Q: What surface of the target does this binder cover?

A: A mostly helical patch of the Halobacterial output domain-containing protein from Halobacteriales, where small side chains lie among charged ones. The binder is a 63-residue minibinder. All structures and binding effects discussed here are computed predictions rather than measurements.

Q: The target sequence is: MTGPATLARERVLETHSQTVETVLRCADAVAETWADDWTTDPAAVAAPLRAGLESAGVWTCLPDVLADAVCATGESLSAPPVADPPYVTATSRGPMLRATLSDGRLVVLLRAFEVERTRGTRPRYRRGPTTPADAVRATFK

The starting binder is: SRKKIEFFIELYESETEKYKISGLKFLLTLAENLLKKEKDEKIRKILIKNIEESEKAIKELSQ

Predicted structure:
């Protein structure tokens, strides 16, 4: 039996792959502003990602991605989501889409960057997945 | 690569984000870093023009 996280991920890939591709191209552009293949400065990650997504015109599309993902689970939202917390957040790993539903919480992360954590050291942020299939991660709890 | 330049131009030409200070600052930083690596004179002129326009727009929006 296919679970809600899988249904949500598949709907995002089927219906919003172009939006995800643009998110990944924006992540490439953010990484281009770094001096190395990585950065330890969190201010060089999430905020520039959001700025790039806004410039590309896809930030305002993310609530629709979340709504469609929720619909794929068989649930519905009590109100349309907006491009703000708690629904949409730019994180150092990528845009995160969240919805609280009647039987749990759906989280869709569009993975744009990887965080490398070594014991006792400052995290390094690197470019992450390069295809929509690798980028879309859904969880339901 | 040339995909990076093409995407930069696409972002710059987007009407919905052209005049937001945060977007302009992001595009400015991106263009400056791309310009450091670019050797094609025609592309360099495009980047320089976009940098100058972005700086002017940021100044006007900051008044």
């Amino acid at each position: 039996m296919t679970g809600p996280a899988t249904l949500a991920r598949e709907r995002v890939l089927e219906t919003h792959s172009q939006t995800v591709e643009t998110v990944l191209r924006c992540a490439d552009a953010v990484a281009e502003t770094w001096a190395d293949d990585w950065t330890t400065d969190p201010a060089a990650v999430a905020a520039p990602l959001r700025a790039g997504l806004e410039s590309a015109g896809v930030w305002t599309c993310l609530p629709d991605v979340l709504a469609d993902a929720v619909c794929a689970t068989g649930e519905s939202l009590s109100a349309p989501p907006v491009a703000d917390p708690p629904y949409v957040t730019a994180t150092s790993r990528g845009p995160m889409l969240r919805a609280t539903l009647s039987d749990g919480r759906l989280v869709v992360l569009l993975r744009a960057f990887e965080v490398e954590r070594t014991r006792g050291t400052r995290p390094r942020y690197r470019r992450g997945p390069t295809t929509p299939a690798d980028a879309v991660r859904a969880t339901f709890k | 690569s040339r995909k990076k330049i093409e995407f930069f131009i696409e972002l710059y030409e987007s009407e919905t984000e052209k005049y937001k200070i945060s977007g302009l600052k992001f595009l400015l930083t991106l263009a400056e870093n791309l310009l450091k690596k670019e050797k094609d004179e025609k592309i360099r002129k495009i980047l320089i023009k976009n940098i100058e326009e972005s700086e002017k727009a940021i100044k006007e929006l900051s008044q």

Binder Ser22, in helix 2, grazes target Ala51 and Glu54. What does Ser22 to Pro do to binding?

A: It greatly weakens predicted binding, and no reliable bound arrangement emerges. Proline lacks a backbone NH and restricts the chain, which may distort this end of the helix. The starting design remains the incumbent, the best so far.

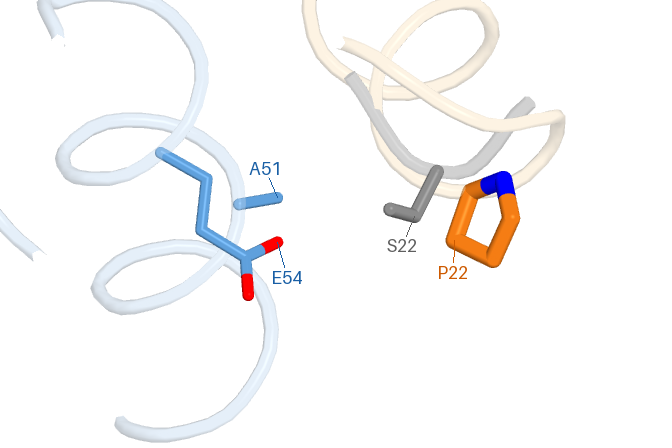
Ser22 to Pro near target Ala51 and Glu54, with the old side chain gray, the new one orange and target residues blue. In every panel, a dashed line is a polar contact in that particular model; only those that persist from model to model count as bonds in the text.

Q: Binder Glu17, in a loop, rests against the like-charged target Glu54. Does Glu17 to Asp retain, exceed or fall short of the incumbent's binding?

A: It is predicted to fall far short, with no dependable placement. Aspartate keeps the charge, so the loop may need glutamate's length or backbone preferences.

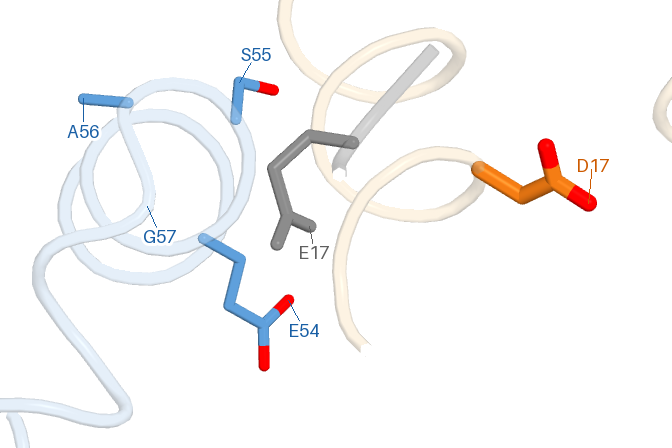
Glu17 to Asp near target Glu54, Ser55, Ala56 and Gly57.

Q: Should I prioritize Glu17 to Lys, which reverses that charge beside target Glu54?

A: No, predicted binding falls steeply, and the docking is uncertain. Charge repulsion alone cannot explain both rounds; glutamate itself may support the loop's shape.

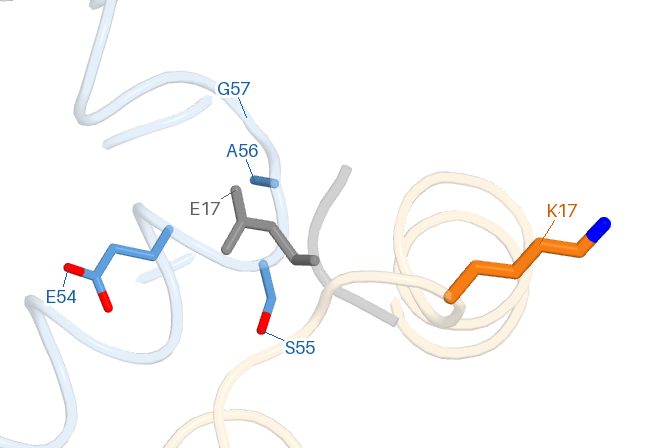
Glu17 to Lys near target Glu54, Ser55, Ala56 and Gly57.

Q: Binder Leu34, in helix 2, leans on target Glu32. Is the binder weaker or stronger with Leu34 to Asn?

A: Much weaker in the prediction, with no settled position. Leucine probably covers the nonpolar stem of Glu32 better than short, polar asparagine can.

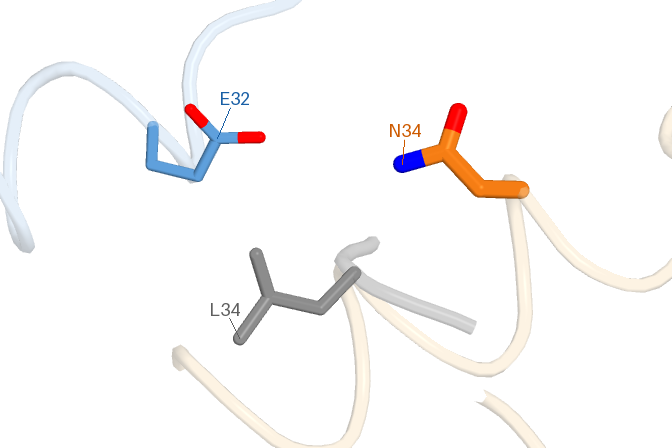
Leu34 to Asn beside target Glu32.

Q: Binder Phe26, in helix 2, lies across target Ala29, Val30, Thr33 and Gly52. What does Phe26 to Asp do?

A: It sharply weakens modelled binding, leaving no credible complex. These small residues form a largely nonpolar floor that likely suits a ring and penalizes a buried charge.

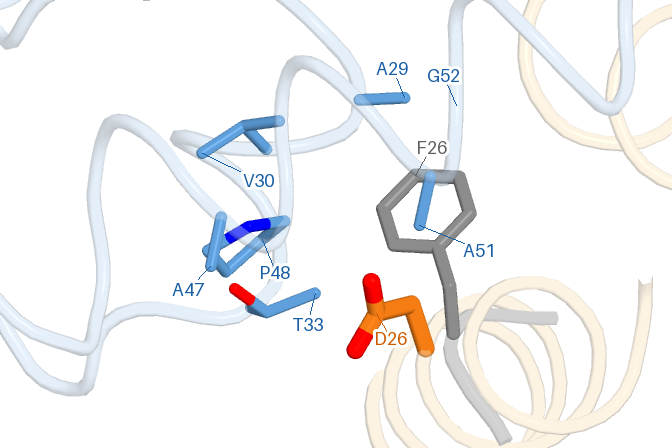
Phe26 to Asp among target Ala29, Val30, Thr33, Pro48 and Gly52.

Q: Binder Glu10, in helix 1, forms a salt bridge with target Arg25. How does Glu10 to Tyr compare with the incumbent?

A: It retains about the same predicted binding and is not kept. Tyrosine contacts target Ala56 and hydrogen-bonds to its backbone, perhaps offsetting the lost bridge.

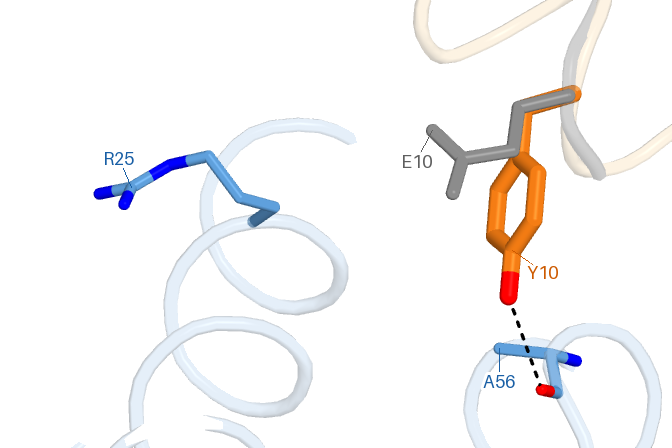
Glu10 to Tyr with target Arg25 and Ala56.

Q: Binder Ser14, in helix 1, hydrogen-bonds to the backbone of target Ser55. Should I prioritize Ser14 to Asn?

A: Yes, predicted binding rises, and this becomes the incumbent. Asparagine keeps the bond and also nestles against Ser55, plausibly improving the fit. Elsewhere, binder Phe7 gains target Thr22, binder Phe8 gains target Asp28, binder Lys4 moves its salt bridge from target Glu32 to Asp28, and binder Glu10 loses its bridge.

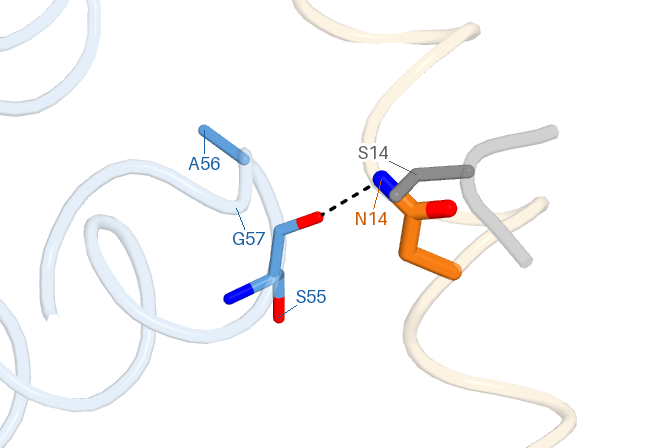
Ser14 to Asn near target Ser55, Ala56 and Gly57.

Q: In this new incumbent, binder Leu34 still touches target Glu32. Weaker or stronger with Leu34 to Asn now?

A: Again far weaker by prediction, with no trustworthy placement. The apparent need for leucine's nonpolar bulk holds in both backgrounds.

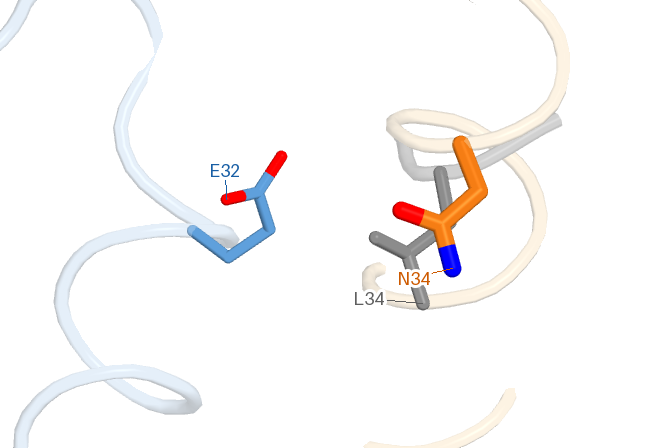
Leu34 to Asn next to target Glu32.

Q: Binder Phe8, in helix 1, contacts target Asp28 and Ala29. What does Phe8 to Met do?

A: It weakens computed binding greatly. Methionine makes no lasting contact, and binder Lys4 returns to target Glu32. Packing also disappears between binder Asn14 and target Ser55, and between binder Phe26 and target Thr33, so the Phe8 ring may help position the helices.

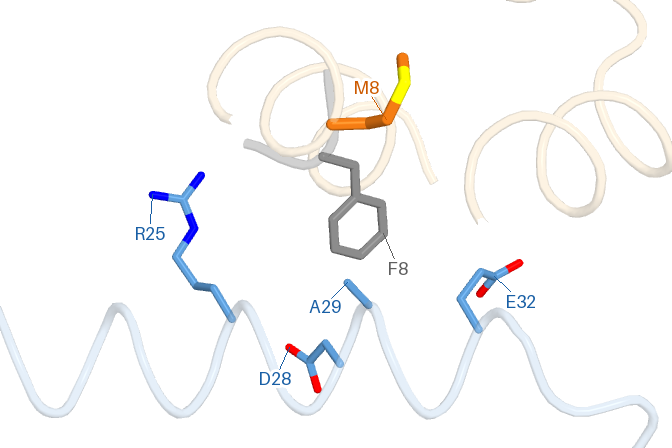
Phe8 to Met near target Arg25, Asp28, Ala29 and Glu32.

Q: Binder Lys20, in the loop, forms a salt bridge with target Glu54. Does Lys20 to Tyr match, exceed or fall short of the incumbent?

A: It falls far short in predicted binding, without a reliable docking. Neutral tyrosine cannot replace the charge pairing, which probably matters here.

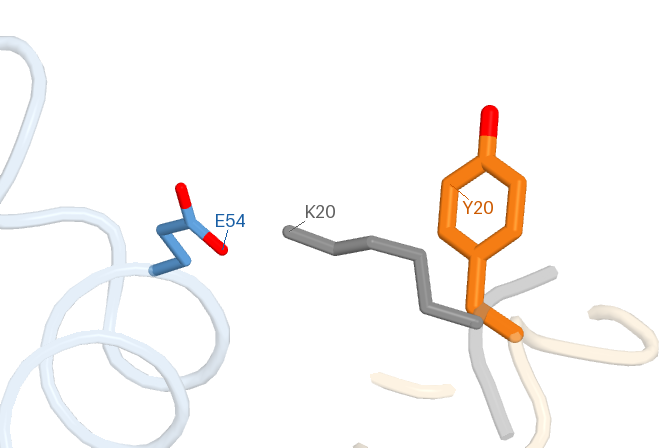
Lys20 to Tyr beside target Glu54.

Q: Binder Leu30, in helix 2, sits against target Ala29 and Glu32. Does Leu30 to Met deserve priority?

A: No, expected binding drops heavily, and the binder's position becomes uncertain. Both residues are hydrophobic, so leucine's branched shape seems to count.

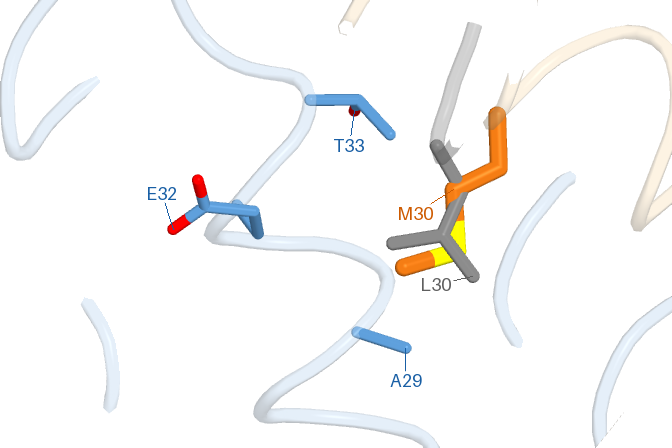
Leu30 to Met near target Ala29, Glu32 and Thr33.

Q: Binder Asn14 touches target Ser55 and bonds to its backbone. Weaker or stronger with Asn14 to Arg?

A: Weaker, by prediction. Arginine bonds to the backbones of target Ser55 and Ala56 and rests on Ala56, but the helix 1 contacts with target Thr22 and Asp28 vanish. Its bulk may shift the helix, whereas asparagine adds only modest size over serine.

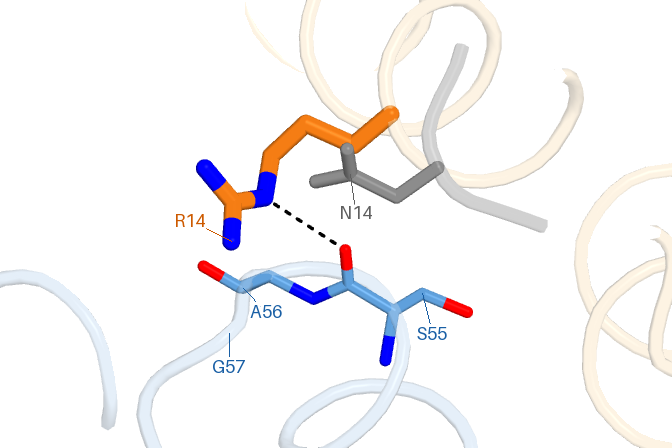
Asn14 to Arg near target Ser55, Ala56 and Gly57.

Q: Binder Leu11, in helix 1, covers target Ser55 and Ala56. What does Leu11 to Met do?

A: It strengthens predicted binding and is carried forward. Methionine keeps both partners, while binder Leu30 and Asn33 gain packing against target Thr33. Binder Lys4 switches to target Glu32, and binder Phe8 leaves target Asp28 and Ala29, so those ring contacts appear dispensable. A flexible side chain may let helix 2 settle closer.

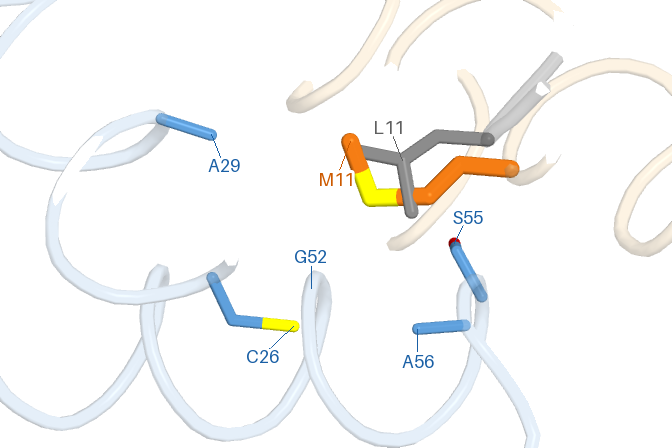
Leu11 to Met among target Cys26, Ala29, Gly52, Ser55 and Ala56.

Q: Binder Glu55, in helix 3, has no persistent target contact. Does Glu55 to Lys retain, exceed or fall short of the incumbent's binding?

A: It roughly retains it in the prediction and is not adopted. Lysine finds no partner either, which likely explains the indifference.

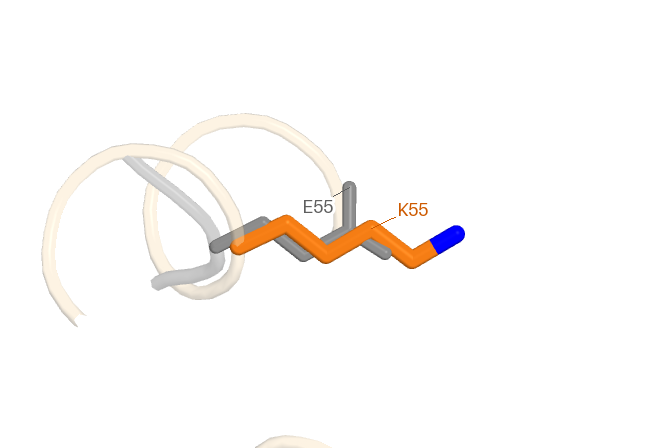
Binder Glu55 to Lys, with no target residue near enough to draw.

Q: In helix 2, binder Gly23 brushes target Ala51 and Ser55, and binder Thr29 meets target Thr33. Should I prioritize Gly23 to Asn together with Thr29 to Lys?

A: No, modelled binding falls sharply. The binder sits differently, and neither new residue holds onto the target. This round cannot assign blame to either substitution alone.

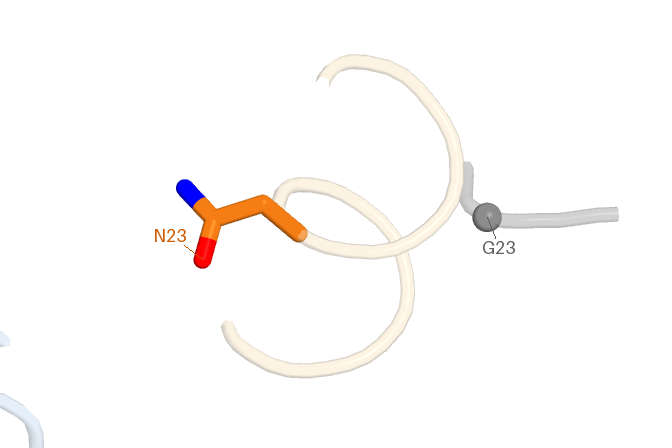
Gly23 to Asn, with no target residue within drawing range.

Q: Binder Glu15, in the loop, hydrogen-bonds to target Ser55. Weaker or stronger with Glu15 to Gln?

A: Stronger in the prediction, making this the incumbent. Glutamine only skims Ser55, which binder Leu27 now contacts. Binder Lys20 nears the like-charged target Arg50, and binder Asn33 loses its packing against target Thr33. These contacts do not clearly explain the gain.

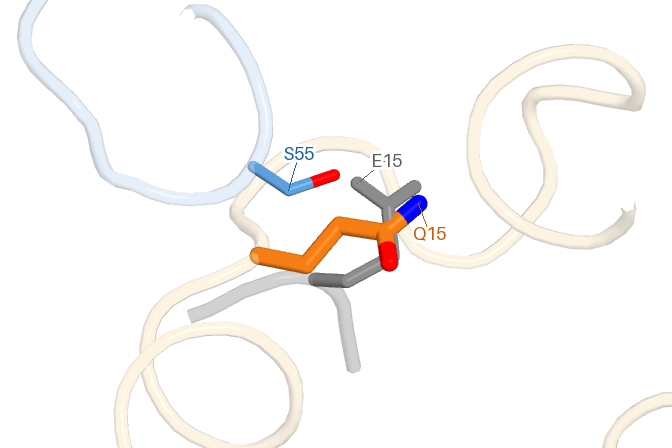
Glu15 to Gln beside target Ser55.

Q: Binder Tyr19, in the loop, has no stable target contact, and binder Gly23 still brushes target Ala51 and Ser55. What do Tyr19 to Pro and Gly23 to Asn do together?

A: They strengthen predicted binding, and both are kept. Pro19 stays clear of the target, while Asn23 rests on Ala51 and hydrogen-bonds to target Glu54. Binder Lys20 adds packing against Glu54, and binder Asn14 loses a bond to the backbone of target Ala56. Proline may stiffen the loop while asparagine extends the interface, but their contributions are not separated.

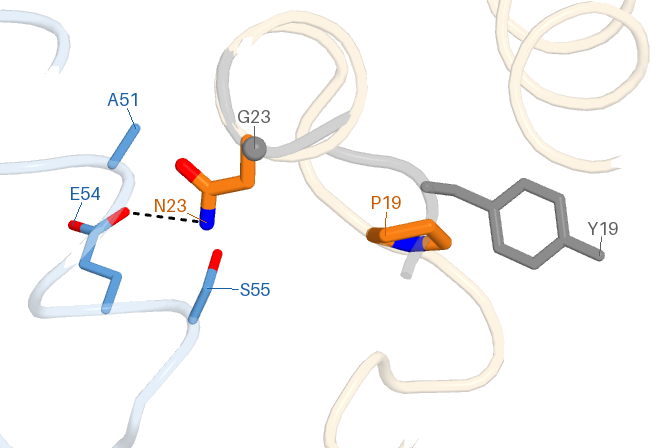
Tyr19 to Pro and Gly23 to Asn with target Ala51, Glu54 and Ser55.

Q: Binder Phe7, in helix 1, touches target Thr22, Arg25, Cys26 and Ala56. Binder Phe26 now spans target Ala29, Val30, Thr33, Pro48, Ala51 and Gly52. How does Phe7 to Asp with Phe26 to Asn compare with the incumbent?

A: It falls far short in computed binding. The binder adopts another orientation, and neither new residue keeps a contact. Losing broad nonpolar coverage is the likely cause, though each substitution's share is unknown.

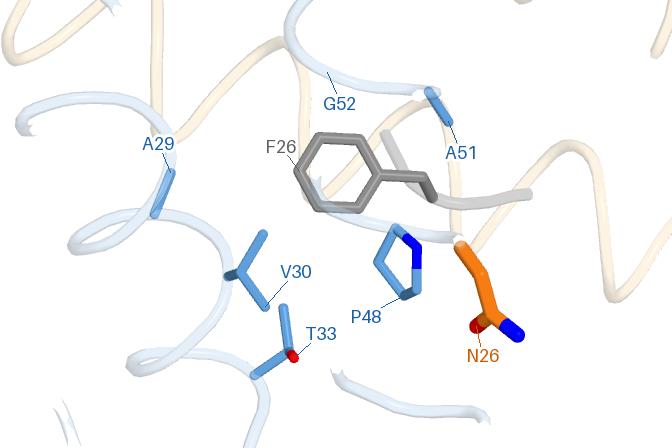
Phe26 to Asn with target Ala29, Val30, Thr33, Pro48, Ala51 and Gly52.

Q: Which design is best overall?

A: The one combining Leu11 to Met, Ser14 to Asn, Glu15 to Gln, Tyr19 to Pro and Gly23 to Asn. It is predicted to bind far better than the start, with a confidently modelled interface.

Its sequence is: SRKKIEFFIEMYENQTEKPKISNLKFLLTLAENLLKKEKDEKIRKILIKNIEESEKAIKELSQ

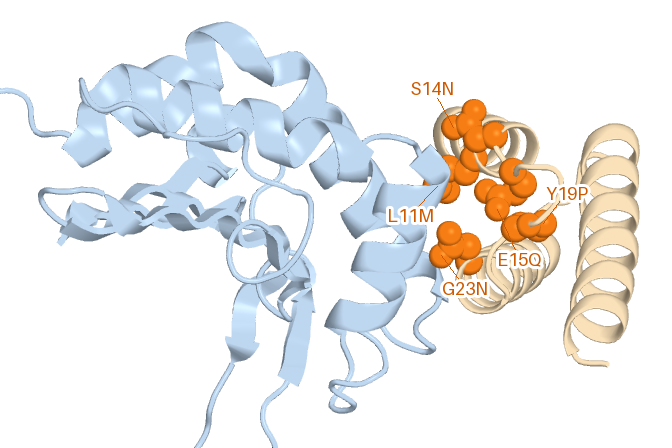
The final complex, with the target pale blue, the binder pale orange and side chains that differ from the start as orange spheres.

Q: What does this target want from a binder?

A: The predictions favor a hydrophobic center over the target's small helical residues: aromatic rings at binder positions 7 and 26, methionine at 11, and leucines at 30 and 34. Around it, they favor binder Asn14 bonding to the backbone of target Ser55, binder Lys20 and Asn23 engaging target Glu54, and neutral glutamine at binder position 15. Asn23 is supported only alongside binder Pro19. Binder Lys4 and Lys37 pair with target Glu32, though neither is varied.

They disfavor small polar replacements in the binder's hydrophobic center, proline at 22, arginine at 14 and tyrosine at 20. Even mild substitutions at binder Phe8, Glu17 and Leu30 are predicted to be costly, so similar chemistry is no guarantee of a similar fit.